Client: What is the starting design, and how does it sit on its target?

Consultant: It is a 91-residue minibinder against a bacterial gene transfer agent family protein. The structures and binding effects discussed here are computed, not measured.

Target: MPHDETAMEAELQAKGLTAPRLTPALIDAQIVGEAYHVFPGTTLTVCALTLLNGFLVVGESAAASPENFDAEIGRRIARDNARSKIWALEGYLLRSILARALSPISAEG

Starting binder: SEEEKEELQEKFMEALKKVFKEAGLAEDGEKIVEDPEEMVKHPDEQIAAGLKKAAKKLSPEKFEELVLSVLHEAVKYEPSLPHRILMKLAQ

This is the structural model for those sequences.
């Protein structure tokens, strides 16, 4: 997932799609806390990211078999899955704000 | 340190002027930063006011580009500032 962001950036630049967009820096700045839990007897790792506004996003990881479990990899995947939800939330927020700012109705405000 | 905070604010105010100038709105950019004390106290309000004026002058596509450029600079200054600008922009 972090690799997908880098590869996507290169593809956009190669296609000349360089207009400003949400960036990892904007997303990561919203994260003010992270906590992890591995459920005993399982390969399930849960990550909870706390955002600046107090909202929580949750992500998880699980190895297919216990022999493939690694605590650091589990935390990384769980965190990446939680973080990916922030992209959708921030994108929706931005669209909502832009729609209001460009609408004649918002000028009544 | 206070010296580091002053340098950070100065860089931010210059970046805002540059971003607005590149959008063809140099005067609006200058107005946002003309009162440094208000920029310390209420950067979200000053910036959002400038963006609301820009919304009337730019195409939707160019306005979105300006907003994103401003947010990219704002996050460097204060992590909470991008959302604060967006909330004021929606009012």

Binder helices 5 and 6 lie across a largely nonpolar target surface that includes L26, L93, L94, I97, L98, A101 and L102. Helix 5 also reaches the target loop carrying P20, R21 and T23. This design is our initial reference, the best so far, on which each mutant is built.

Client: Binder L68 packs on the target's P20, R21 and L94. Is the prediction gain, loss or no change from L68R?

Consultant: A large loss, with no convincing bound arrangement. Arginine probably brings too much length and charge to a partly nonpolar site beside the target's own R21.

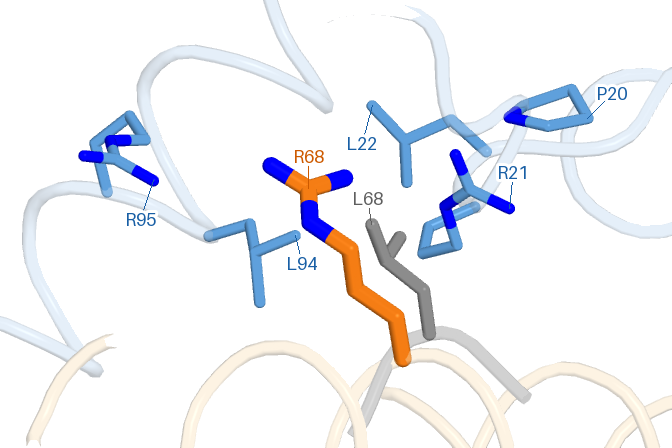
L68R beside target P20, R21 and L94, with the old side chain gray, the new one orange and target residues blue. In every panel, a dashed line is a polar contact in that particular model; the text counts only contacts that most of the models share.

Client: Binder P60 only grazes target L102. Would P60Y be expected to raise or lower binding?

Consultant: Lower it, most likely. The tyrosine hydrogen-bonds to target R95 and rests on L98 and L102, but binder P79 loses its backbone hydrogen bond to target Q30, and binder H83 leaves target L93. The local gains may come at the cost of fit elsewhere.

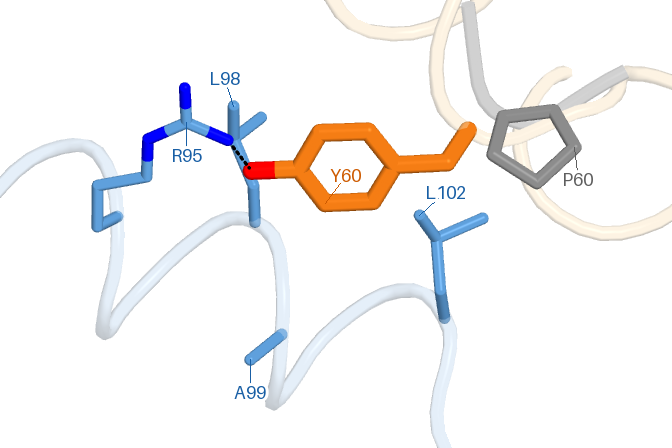
P60Y with target R95, L98 and L102.

Client: Binder F63 covers target L98, A101 and L102, while binder E65 touches target P20. True or false: with F63A+E65D, predicted binding weakens.

Consultant: True, and by a lot. D65 still meets P20, but A63 hardly reaches L102. Binder A55 gains contact with L102, while binder M87 and L89 lose their packing. Removing the aromatic ring is the likelier cause, though the mutations aren't separated.

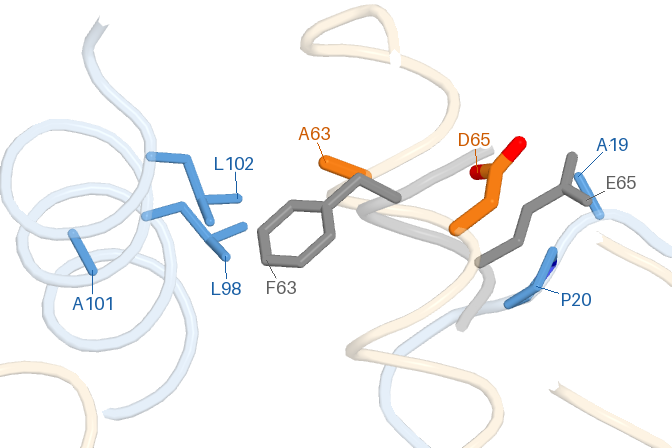
F63A+E65D with target P20, L98, A101 and L102.

Client: Neither Q46 nor V70 of the binder steadily touches the target. Is the interaction likely to be reinforced by Q46K+V70M?

Consultant: No, it is likely left about as is, so the reference stays. Both new side chains remain off the interface, which may explain their tolerance, although binder H72 slips off target T23.

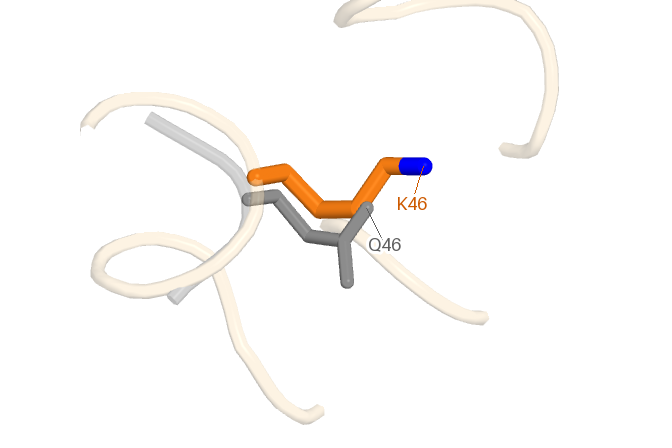
Q46K, with no target residue near enough to draw.

Client: Binder E64 forms a salt bridge with target R95 and leans on L98. How does E64D compare with the reference in predicted affinity?

Consultant: It falls short. Aspartate keeps both interactions, so the contacts don't explain the drop. Its shorter reach may make their geometry less favorable.

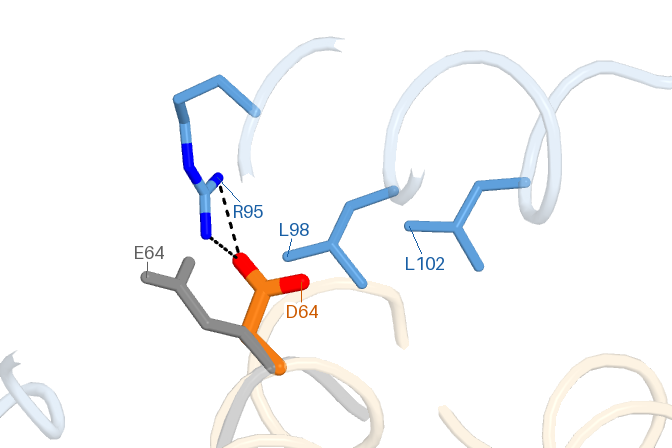
E64D with target R95, L98 and L102.

Client: Take that same E64 together with L68, the binder leucine against target P20, R21 and L94. Predicted gain, loss or no change from E64Q+L68Y?

Consultant: A heavy loss, and the binder has no reliable placement. Glutamine gives up the charge that pairs with R95, and tyrosine may crowd the leucine's site. Either could be responsible.

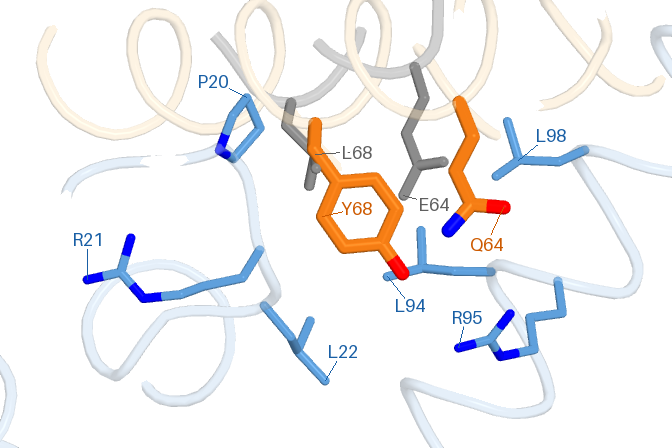
E64Q+L68Y with target P20, R21, L94 and R95.

Client: Binder L89 sits against target I97 and A101. Should we expect L89W to raise or lower binding?

Consultant: Lower it sharply, most likely. No dependable complex emerges. Tryptophan is nonpolar enough, but is probably too bulky to fit against this face of the target helix.

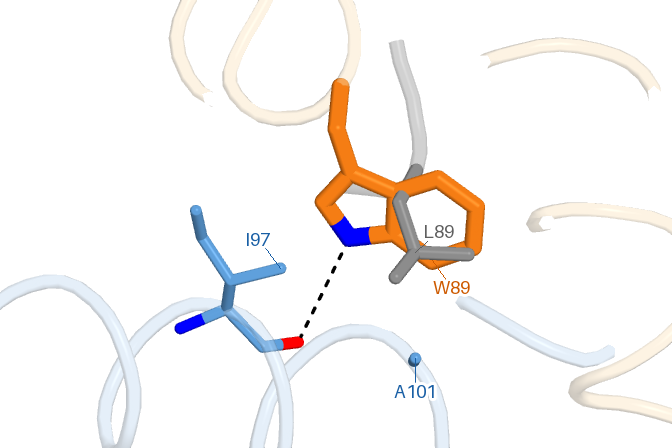
L89W with target I97 and A101.

Client: Binder D35 is in a loop with no steady target contact, and L68 meets target P20, R21 and L94. True or false: D35N+L68V is predicted to bind less well.

Consultant: False; it is expected to bind about as well, and the reference is unchanged. N35 stays clear of the target, V68 just brushes R21 and L94, and binder E64 picks up target P20. A smaller nonpolar residue seems tolerable at 68.

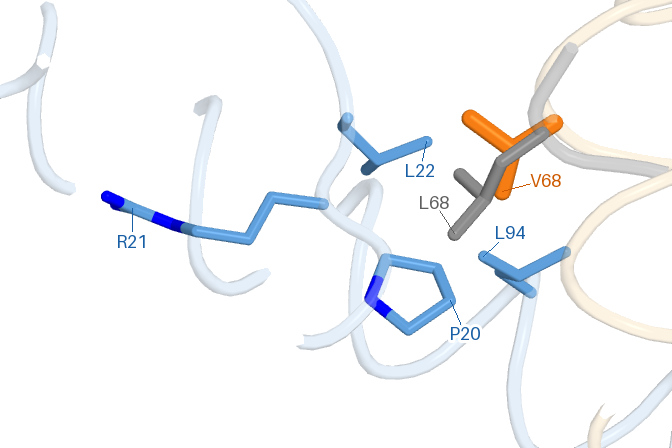
L68V with target P20, R21 and L94.

Client: Back to binder L89, on target I97 and A101. Is L89E likely to reinforce the interaction?

Consultant: No, it is likely to undermine it badly, leaving no credible binding mode. A carboxylate there would presumably give up water for nonpolar neighbors that cannot compensate it.

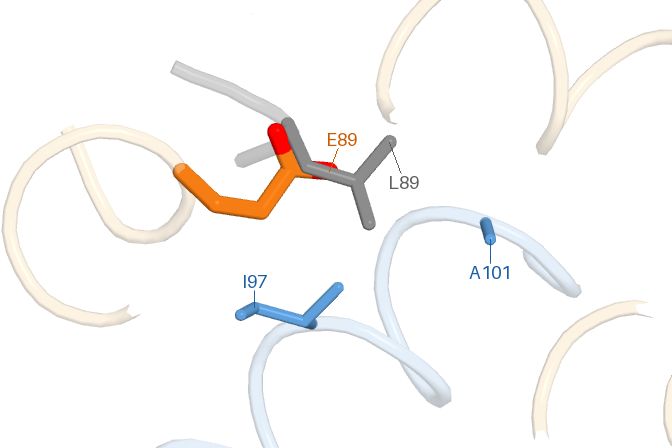
L89E with target I97 and A101.

Client: Binder F63 lies on target L98, A101 and L102, and the backbone of binder P79 hydrogen-bonds to target Q30. How does F63Y+P79L compare in modelled affinity?

Consultant: It falls far short of the reference, and its position on the target is uncertain. The added hydroxyl may suit the nonpolar patch poorly, or losing proline may loosen the loop before helix 6. The pair cannot tell us which.

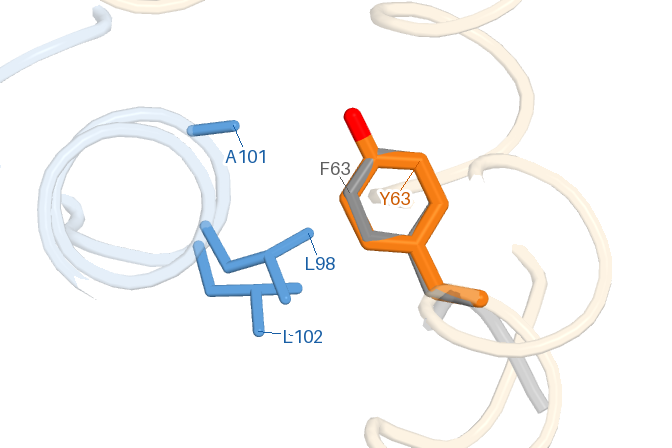
F63Y, laid onto the earlier design's pose, with target L98, A101 and L102.

Client: Binder V75 rests on target L26. Predicted gain, loss or no change from V75G?

Consultant: A major loss, without a well-defined complex. Glycine removes the side chain covering L26 and tends to destabilize helices, so both packing and helix 5 itself may suffer.

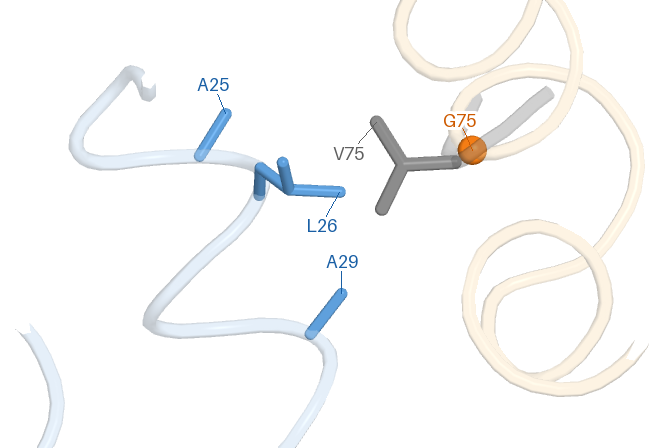
V75G with target A25, L26 and A29.

Client: Binder H83 hydrogen-bonds to target Q30 and E90 and touches L93, while binder L68 occupies its site by P20, R21 and L94. Would L68W+H83F be expected to raise or lower binding?

Consultant: Lower it greatly, most likely. W68 extends its contacts to target L22 and L26, and F83 lies on Q30 and L52. However, the histidine's hydrogen bonds disappear, as does the one from binder P79. Crowding at 68 would fit the arginine and tyrosine mutants, but the polar losses could also matter.

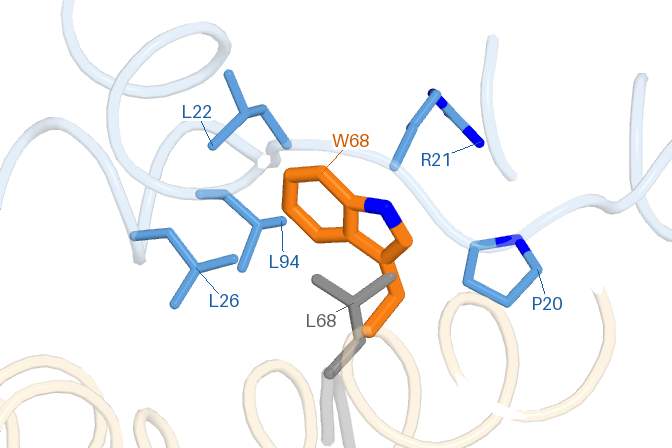
L68W with target P20, R21, L22, L26 and L94.

Client: Binder P60 skims target L102, and binder L86 contacts target I97. True or false: P60S+L86F weakens predicted binding.

Consultant: True, severely, and no trustworthy pose results. Phenylalanine may be too broad for the space by I97, or serine may alter the start of helix 5. Neither is tested alone.

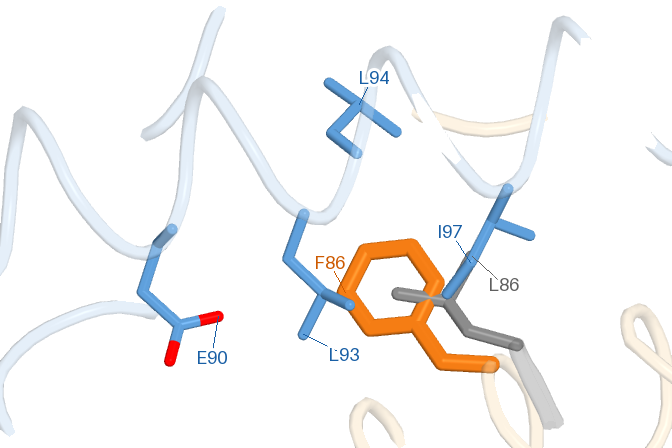
L86F with target E90, L93, L94 and I97.

Client: Binder V67 touches target L98, and binder P82 touches target L26. Is V67Y+P82R likely to reinforce the interaction?

Consultant: No, it is likely to weaken it drastically, with no settled placement. Both mutations put long side chains where compact ones meet target leucines, so either might hold the surfaces apart.

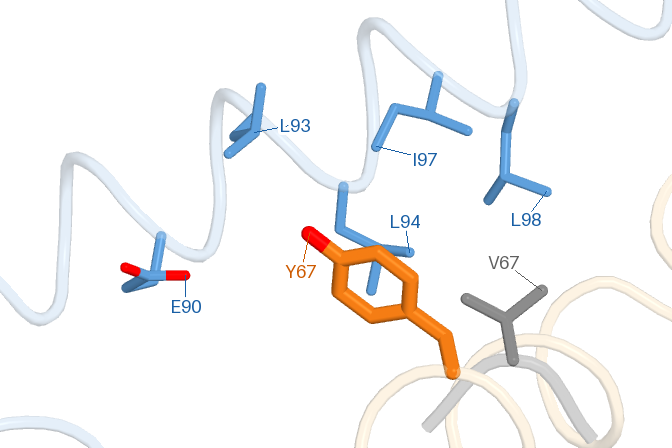
V67Y with target L94, I97 and L98.

Client: Binder Q46 has no lasting target contact, and binder L86 lies on target I97. How does Q46R+L86E compare in predicted affinity?

Consultant: It outperforms the reference and replaces it, so both mutations carry forward. R46 stays off the target, while E86 keeps contact with I97 but sits near the like-charged target E90. Binder P60, V75 and H83 gain packing on target L102, A25 and L52, respectively. Binder H72 loses its packing on T23, and the P79–Q30 and H83–E90 hydrogen bonds go. The binder may settle slightly differently, but these contacts don't clearly explain the gain, and neither mutation can take sole credit.

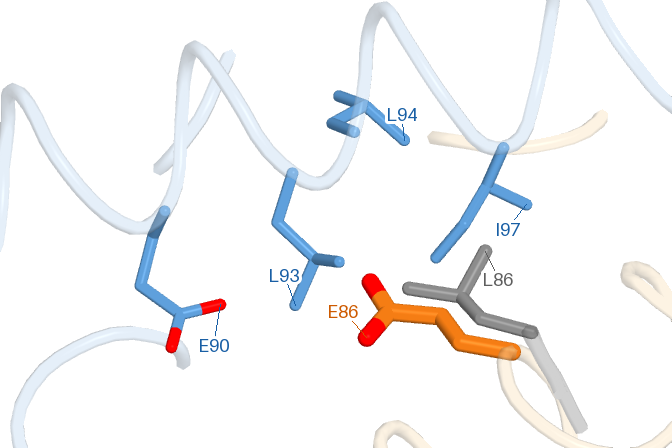
L86E with target E90, L93, L94 and I97.

Client: In this new reference, binder H72 only lightly touches target T23 and L26. Predicted gain, loss or no change from H72V?

Consultant: Essentially no change, so histidine stays. Valine brushes target R21, T23 and L26, and binder L68 gains target L22. One loose fit seems to replace another.

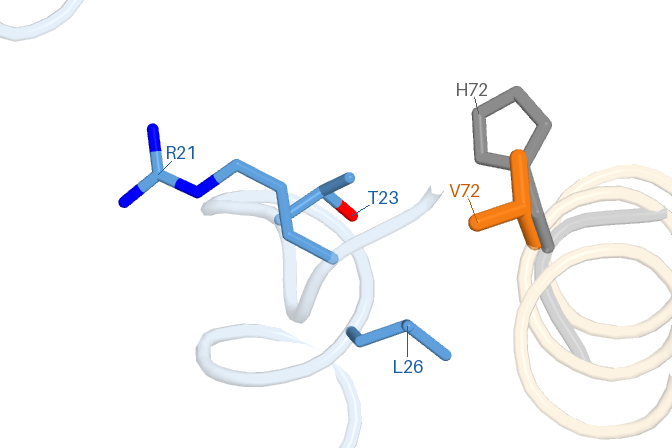
H72V with target R21, T23 and L26.

Client: Binder H83 now lies against target L52 and N53, and binder L89 against I97 and A101. Would H83W+L89V be expected to raise or lower binding?

Consultant: Neither; binding would likely stay about the same, and the pair is not kept. W83 adds target L93, while V89 retains I97 but loses A101. The effects may cancel, or each may be small.

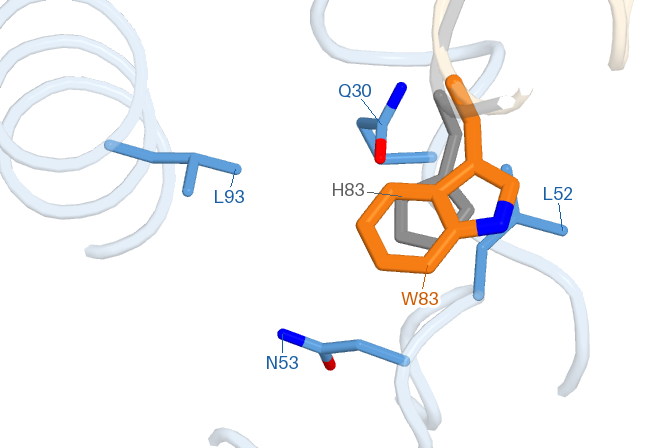
H83W with target Q30, L52, N53 and L93.

Client: Consider binder H72 again, with its faint contacts to target T23 and L26. True or false: H72N is predicted to bind less well than the reference.

Consultant: False; it is predicted to bind better and becomes the reference. Asparagine hydrogen-bonds to target T23 and the backbone of R21, and packs against T23 and L26. Its compact amide probably matches the loop's polar groups better than histidine does here, making bonds that valine's side chain cannot.

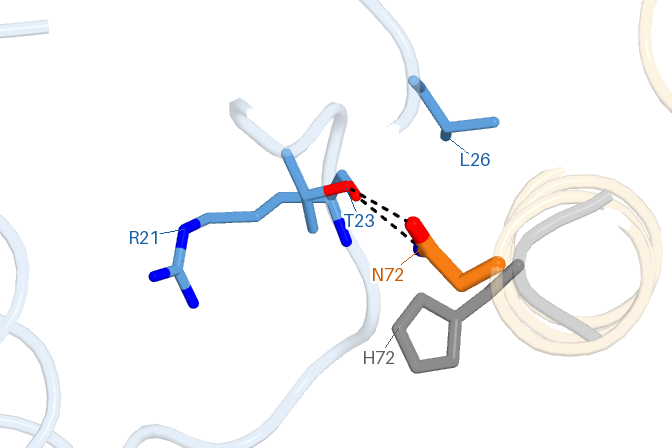
H72N with target R21, T23 and L26.

Client: Which design comes out best overall?

Consultant: The one carrying Q46R+L86E+H72N. It has a confidently modelled interface and is predicted to bind far better than the start.

Final binder: SEEEKEELQEKFMEALKKVFKEAGLAEDGEKIVEDPEEMVKHPDERIAAGLKKAAKKLSPEKFEELVLSVLNEAVKYEPSLPHRIEMKLAQ

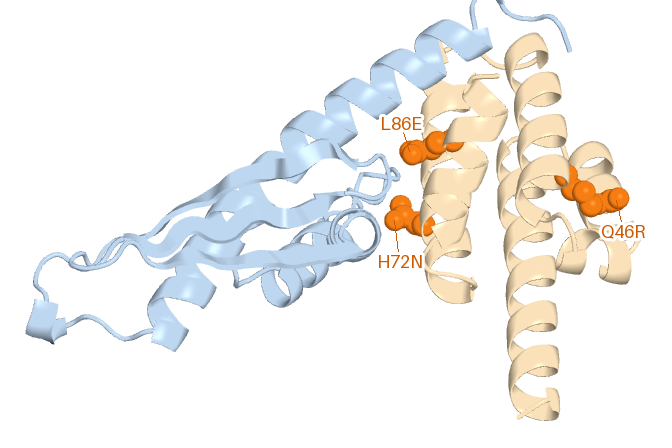
The whole final complex, with the target pale blue, the binder pale orange and the side chains that differ from the start as orange spheres.

Client: What does this target want from a binder?

Consultant: The predictions favor a nonpolar core of well-matched size. Binder F63, V67 and L89 cover target I97, L98, A101 and L102, while binder L71, V75 and P82 gather on target L26. Binder position 68, between the target loop and L94, suits leucine, and valine appears tolerated there and at 89.

Around that core, they favor glutamate over aspartate at binder 64, facing target R95, and asparagine at binder 72 for target T23 and the R21 backbone. Glutamate at binder 86 is supported only alongside R46.

They disfavor bulk or charge at binder 68 and 89, glycine at 75 and tyrosine at 60. Replacing F63 or enlarging V67 or P82 also looks risky, though that evidence comes from paired mutations. Extra contacts alone do not ensure better predicted binding.